# Substitutions in a nanobody modelled against a Veillonella DUF4406 protein

Target, a DUF4406 domain-containing protein from Veillonella: MKEQKPWKPLVYVAHPFGGLIKNQKKIDRIMEKLVFNDDKHVYVSPIHNFGFAYLDGDEYQRGLDVCLELLKKCDILVICPGWENSKGCKQEVKLAIDNNIPVFLLGNWKQEVLMDNELEPYYDFMERRKIEEMECYSE

Starting nanobody, numbered sequentially like the target rather than by an antibody scheme: QVQLQESGGGLVQAGGSLRLSCAASGNLSRFNALGWYRQAPGKEREFVAGILESVTFYADSVKGRFTISRDNAKNTVYLQMNSLKPEDTAVYYCAASRELTRGRYWGQGTQVTVSS

Structure prediction before any mutation:
Amino acid sequence: MKEQKPWKPLVYVAHPFGGLIKNQKKIDRIMEKLVFNDDKHVYVSPIHNFGFAYLDGDEYQRGLDVCLELLKKCDILVICPGWENSKGCKQEVKLAIDNNIPVFLLGNWKQEVLMDNELEPYYDFMERRKIEEMECYSE
Amino acid sequence: QVQLQESGGGLVQAGGSLRLSCAASGNLSRFNALGWYRQAPGKEREFVAGILESVTFYADSVKGRFTISRDNAKNTVYLQMNSLKPEDTAVYYCAASRELTRGRYWGQGTQVTVSS
């Protein structure tokens, strides 16, 4: 019987994209911090799953529609800074409202799930570890 | 710790207008999400309009007719309701939270009745 293993909510992390490398790097960093510091939720990022599908203006809405179908299956929507000026993120928020999916701003979400971790040196350790690994691999 | 009090409800003819106000005892600027919900007799409470940071959202049934706004100096949230219909009849609740759908402070509600 598997009732002792906790069910983990599926968290959709929405970020502006537009095919920009800066946005990809930002969401990479955000997802890494969430995944490494919170084992009580499962995280999905539409950019990591479908980012290749909505780089072109003509195909943008088709790709976004697939992401919206994914969001319908999620338990929580987390939206990242810059969402106010993103057509995609606004559609994701509207869909979450329509489907009674809780919406959190990233900062508020971090306080909800990582409050003790923000005081813990784990963030500093992870940043220092990243630098050391980068130097090792980038030879 | 925040207390919310709605006002401005009442009886109005179909096609008419009302402006609801929600006065807060605390500082509304602390909240990222402000909203209005409504509950008709025998129905579940439903979302009407909300502000998340600077972006407004509306239920499809009220879009184009209702306008949500806030005045931080007066610590008040407003709902301007135009072109009212009998199906808008409900108790309207103000809500404030750090997000639109969770962790909310609620007002006591104000009755809006739209007669045909």

All structures and effects described here are computed rather than measured, and real binding may differ.

## Design 1: R102M

With R102M, predicted affinity rises over that of the starting nanobody. Arg102, in the binder's CDR3, only grazes the target's Phe104, whereas methionine rests against Phe125 on a target helix. A flexible, uncharged side chain probably suits this aromatic surface better than one ending in a charge that needs water or a polar partner. This design becomes the incumbent, the best so far and the basis for further substitutions.

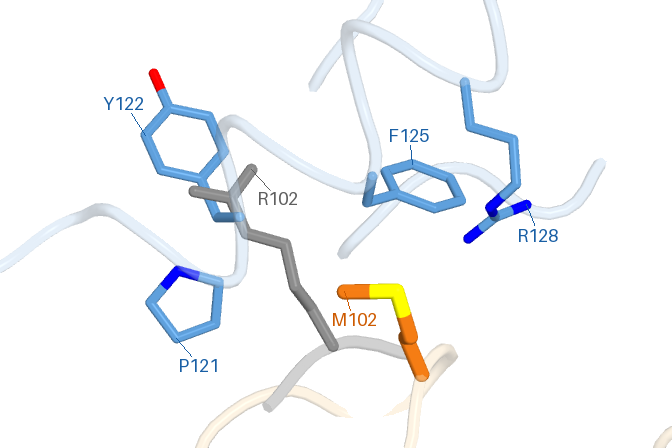
R102M near the target's Pro121, Tyr122, Phe125 and Arg128, with the old side chain in gray (laid onto the new pose), the new one in orange and target residues in blue. In every panel, a dashed line is a polar contact in that particular model; a bond that most other predictions lack is treated as absent in the text.

## Design 2: L52Y

L52Y is predicted to destabilize the complex relative to the incumbent. Leu52, in CDR2, lies against the target's Trp83 and Leu105; tyrosine keeps both and also reaches Ile79. Elsewhere, the binder's Glu99, Leu100 and Thr101 gain contacts, while its Asn32 loses a hydrogen bond to the target's Asn108. The ring may force its neighbours to readjust, although the contacts alone do not explain the net loss. Leucine stays.

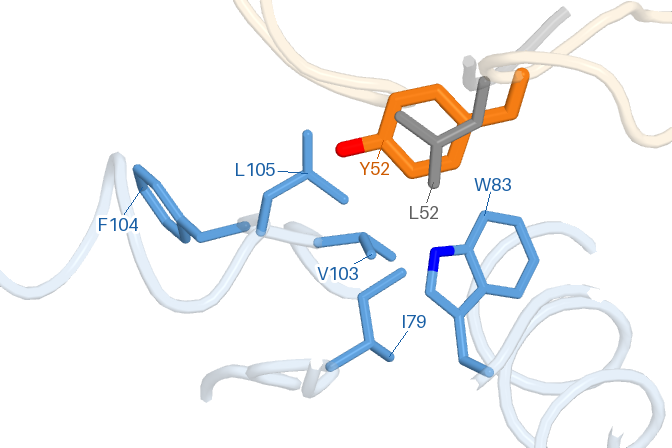
L52Y beside the target's Ile79, Trp83 and Leu105.

## Design 3: L52W

Predicted affinity falls sharply with L52W. Where leucine sits against the target's Trp83 and Leu105, tryptophan leaves the model without a reliable binding arrangement. Together with the tyrosine result, this suggests that the site has little room for a large, rigid ring, however hydrophobic. The incumbent stands.

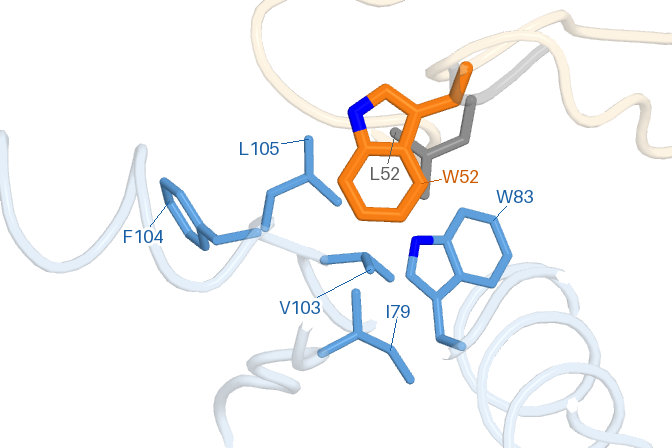
L52W with the target's Ile79, Trp83, Val103 and Leu105.

## Design 4: N32K+S54Y

The pair N32K+S54Y is predicted to be very harmful. In CDR1, Asn32 touches the target's Leu105 and hydrogen-bonds to Asn108, which lysine merely brushes. In CDR2, Ser54 skims the target's Glu84, and tyrosine finds no lasting partner.

The binder also shifts, and its Glu53 loses a hydrogen bond to the target's Trp83, along with its contact with Leu105 and its proximity to Glu84. Losing these hydrogen bonds could account for the drop, but the share of each substitution is unknown. Neither is kept.

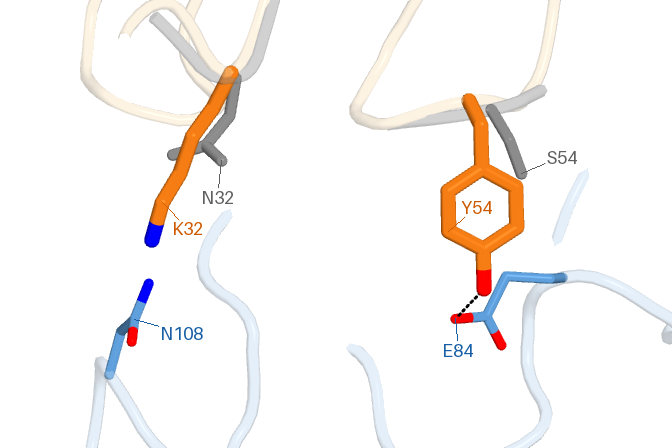
N32K+S54Y near the target's Asn108 and Glu84, with the old binder laid onto the new pose.

## Design 5: F57Y

F57Y lowers predicted affinity. Phe57, in CDR2, lies across the target's Trp83 and the helix residues Val93, Lys94 and Ile97. Tyrosine retains those helix contacts and hydrogen-bonds to the backbone of Lys90, while the binder's Tyr58 gains a backbone hydrogen bond to Lys94. The contact with Trp83 disappears, however. The new polar bonds apparently fail to repay that loss and the cost of taking a hydroxyl out of water, so phenylalanine remains.

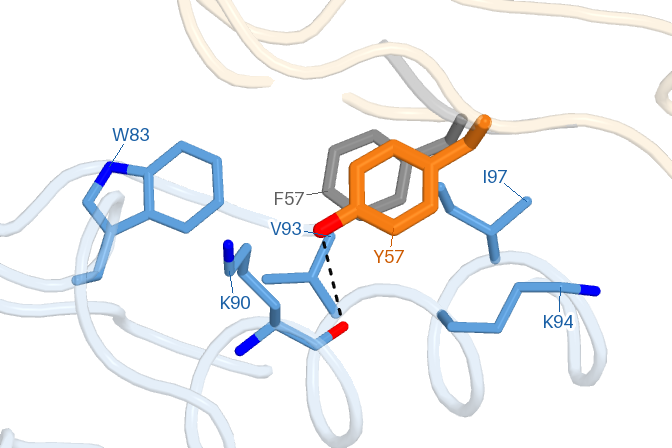
F57Y among the target's Trp83, Lys90, Val93, Lys94 and Ile97.

## Design 6: F57L+M102W

Together, F57L+M102W are predicted to destabilize the complex severely. The binder gives up both the ring that spans the target's Trp83 and neighbouring helix and the methionine that meets Phe125. No dependable placement emerges, so the new contacts cannot be read, and this design alone cannot say which substitution is responsible. Both are discarded.

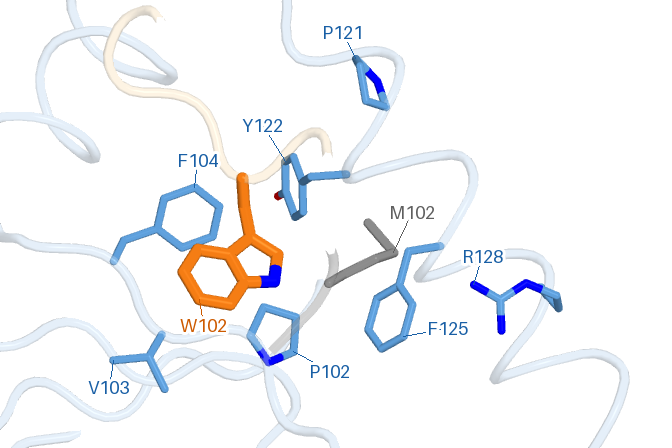
M102W, laid onto the earlier design's pose, near the target's Phe104, Pro121, Tyr122 and Phe125.

## Design 7: V55I

Predicted affinity falls with V55I. Val55, in CDR2, touches the target's Trp83, Glu84 and Lys90; isoleucine keeps the first two but loses Lys90. Both side chains are hydrophobic and branch near the backbone, so the result suggests a close fit in which even an extra carbon alters the seating. Valine is retained.

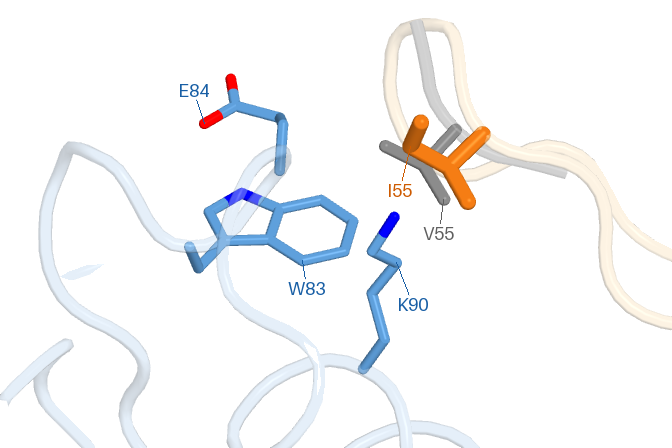
V55I beside the target's Trp83, Glu84 and Lys90.

## Design 8: L52V+V55L

The exchange L52V+V55L is predicted to do great harm. In the incumbent, both binder residues lean on the target's Trp83; after the exchange, the model cannot position the binder with any certainty. The overall composition is unchanged, which suggests that this surface depends on where each aliphatic shape sits. The individual effects are not separated, and the incumbent is unchanged.

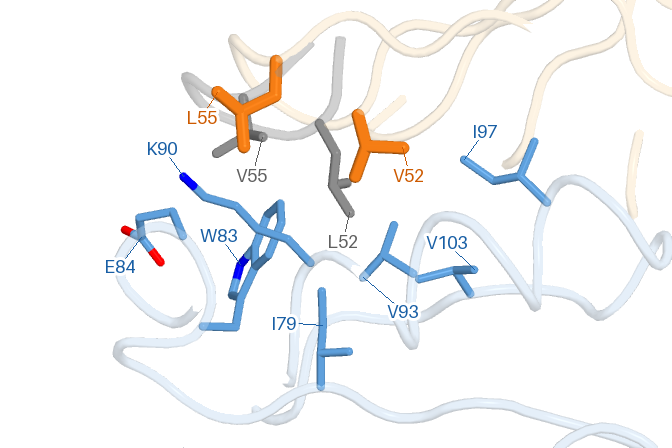
L52V+V55L around the target's Ile79, Trp83, Glu84 and Lys90.

## Design 9: F57L

On its own, F57L causes a steep fall in predicted affinity. Phenylalanine links the target's Trp83 to Val93, Lys94 and Ile97, whereas the leucine variant has no trustworthy bound arrangement. Leucine is hydrophobic too, but probably lacks the reach and flat face to cover this patch, and it is not kept. This substitution is enough to account for design 6, leaving the effect of M102W unknown.

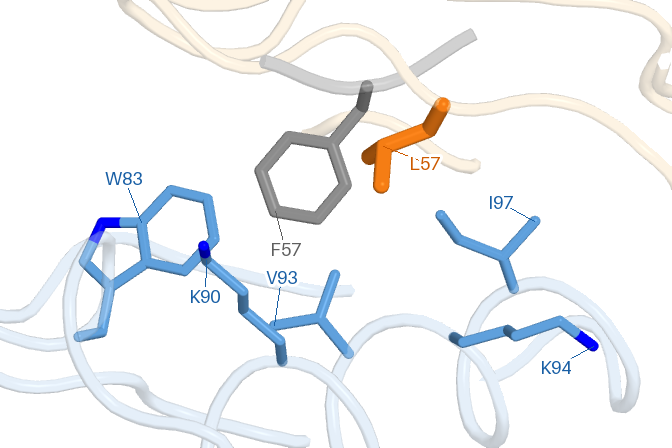
F57L with the target's Trp83, Val93, Lys94 and Ile97.

## Design 10: S54A+V55Q

S54A+V55Q is predicted to destabilize the complex greatly. Ser54 has only a glancing contact with the target's Glu84, while Val55 is seated against Trp83, Glu84 and Lys90. The variant's placement is too uncertain to show new contacts. A longer, polar glutamine may fit poorly in valine's place, but alanine could also affect the CDR2 loop. Neither substitution goes forward.

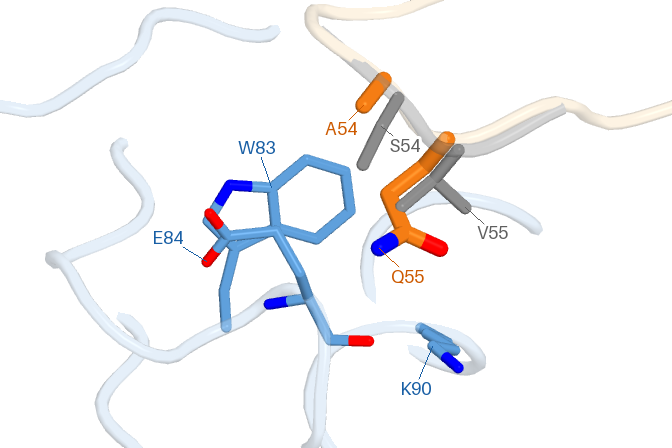
S54A+V55Q, laid onto the earlier design's pose, near the target's Trp83, Glu84 and Lys90.

## Design 11: E99M+L100F

E99M+L100F is predicted to stabilize the complex. In CDR3, Glu99 lies against the target's Pro102 and Phe104; methionine keeps these and adds Tyr122. Leu100 touches the target's Ile97 and forms a backbone-to-backbone hydrogen bond with Val103. Phenylalanine preserves both interactions and extends its nonpolar contact to Val93 and Val103.

Removing a charge from an aromatic neighbourhood and covering more hydrophobic surface are both plausible benefits, though the credit belongs to the pair. The two substitutions join R102M in the new incumbent.

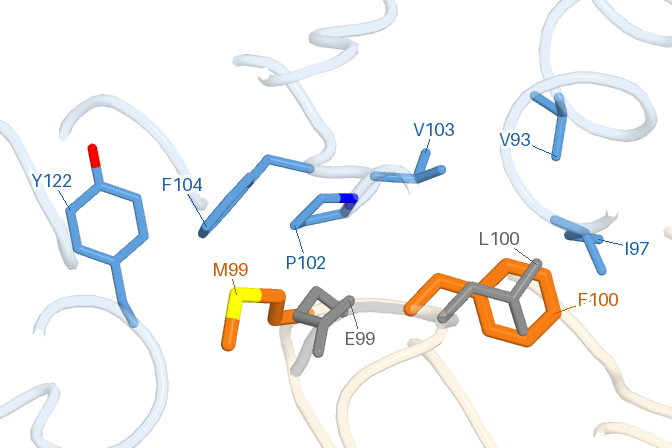
E99M+L100F against the target's Val93, Ile97, Pro102, Val103, Phe104 and Tyr122.

## Design 12: F57L

In the updated incumbent, F57L is again predicted to be very harmful. Leucine holds on to the target's Ile97 but loses Trp83, Val93 and Lys94. The binder's Val55 also parts from Lys90, and its Phe100 from Val93. The ring at position 57 thus appears to support neighbouring contacts as well as its own, and the revised CDR3 does not compensate for its removal. Phe57 stays.

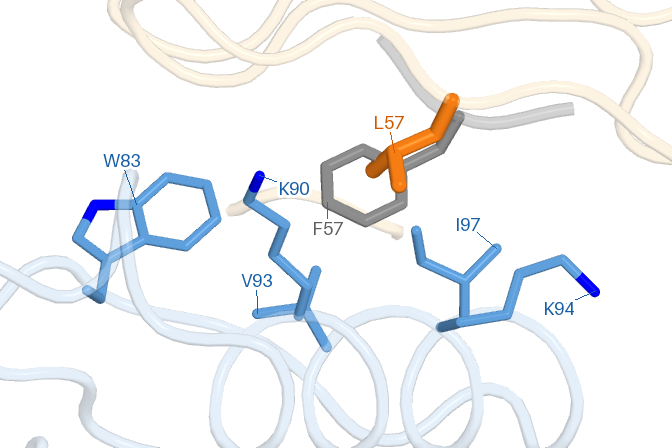
F57L facing the target's Trp83, Lys90, Val93, Lys94 and Ile97.

## Design 13: E53D+F57Y

With E53D+F57Y, predicted affinity falls far below the incumbent's, and no convincing complex is modelled. Glu53 hydrogen-bonds to the target's Trp83 and touches Leu105, despite lying near the like-charged Glu84. Aspartate keeps the charge but may be too short for those contacts. Since tyrosine at position 57 lost Trp83 in design 5, the pair may loosen the hold on that residue from two sides. E53D is not tested alone, and neither substitution is adopted.

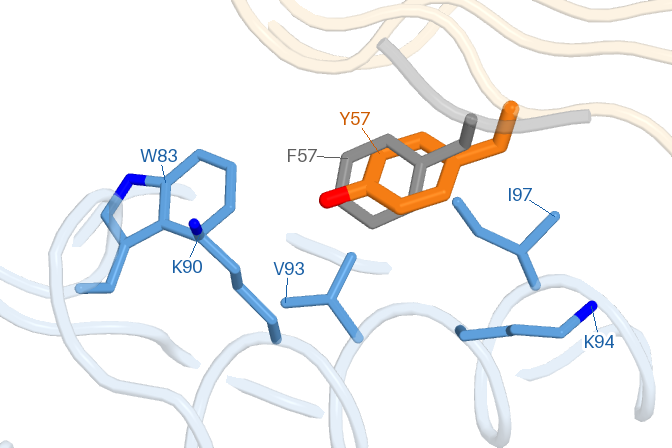
F57Y in this pair, near the target's Trp83, Val93, Lys94 and Ile97.

## Design 14: Y58W+M102L

Y58W+M102L is predicted to be harmful. The binder's Tyr58 hardly meets the target's Lys94, while tryptophan forms a hydrogen bond to it through the backbone. Met102 in the incumbent reaches the target's Pro102, Pro121 and Phe125, but leucine misses Pro121. The binder's Leu52 also loses Leu105, its Arg98 loses a hydrogen bond to Gln111, and its Asp60 moves away from the like-charged Asp98. Leucine's shorter reach may matter, although the two substitutions cannot be judged separately. The incumbent holds.

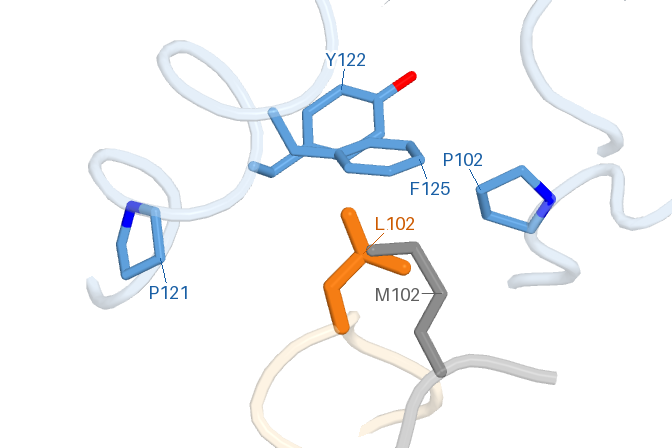
M102L beside the target's Pro102, Pro121, Tyr122 and Phe125.

## Design 15: G103F

Predicted affinity rises with G103F. Gly103, in CDR3, has no persistent target contact, and phenylalanine only brushes the target's Pro121. Most changes occur elsewhere: the binder's Arg30 forms a salt bridge with Glu118, its Thr101 meets Ile101, and its Met102 reaches Asn100.

The Leu52 and Arg98 contacts lost in design 14 are lost here too, and Asp60 again leaves Asp98, so those changes alone do not decide the outcome. Replacing flexible glycine may favor a loop shape that fits the target better, an indirect benefit. The substitution is kept.

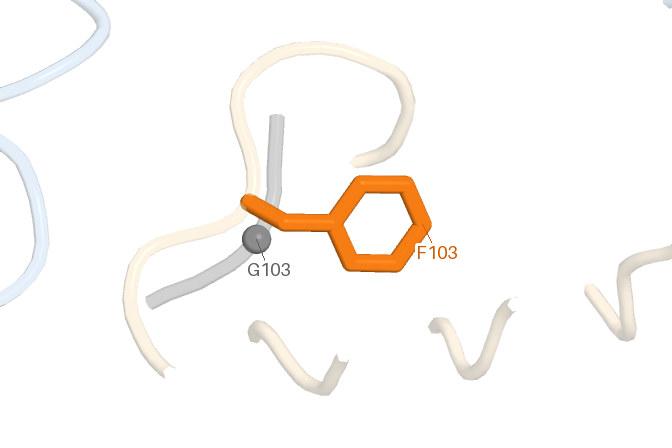
G103F, with no target residue close enough to be drawn.

## The resulting nanobody

The best design overall is design 15, carrying E99M+L100F+R102M+G103F. Its predicted affinity is far above that of the starting nanobody, and its interface is modelled with confidence.

Final sequence: QVQLQESGGGLVQAGGSLRLSCAASGNLSRFNALGWYRQAPGKEREFVAGILESVTFYADSVKGRFTISRDNAKNTVYLQMNSLKPEDTAVYYCAASRMFTMFRYWGQGTQVTVSS

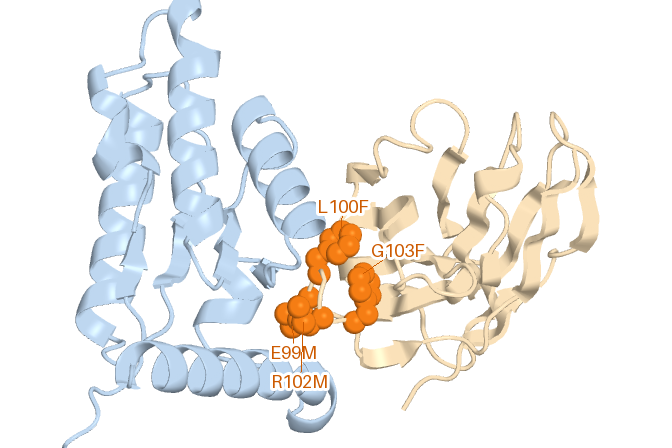
The whole final complex, with the target in pale blue, the binder in pale orange and the side chains that differ from the start as orange spheres.

## What this target wants from a binder

Around the target's Trp83 and the helix from Lys90 to Ile97, the predictions favor the original CDR2 shapes: leucine at binder position 52, compact valine at 55 and phenylalanine at 57. Large rings at 52, isoleucine at 55, and leucine or tyrosine at 57 are best avoided, even when they add a contact.

In CDR3, the predictions favor larger or uncharged hydrophobic side chains. Met99 and Met102 cover the target's proline and aromatic surface formed by Pro102, Phe104, Pro121, Tyr122 and Phe125, in place of charged residues. Phe100 lies against Ile97 and Val103 while keeping the backbone hydrogen bond, and Phe103 seems to help indirectly.

Polar contacts complete the modelled interface: the binder's Asn32 hydrogen-bonds to Asn108, its Asp60 pairs with Lys94, and its Arg30 with Glu118. None of these binder residues is varied alone, so their individual worth is less certain. Overall, the predictions favor preserving the close fit of CDR2 and extending nonpolar contact through CDR3.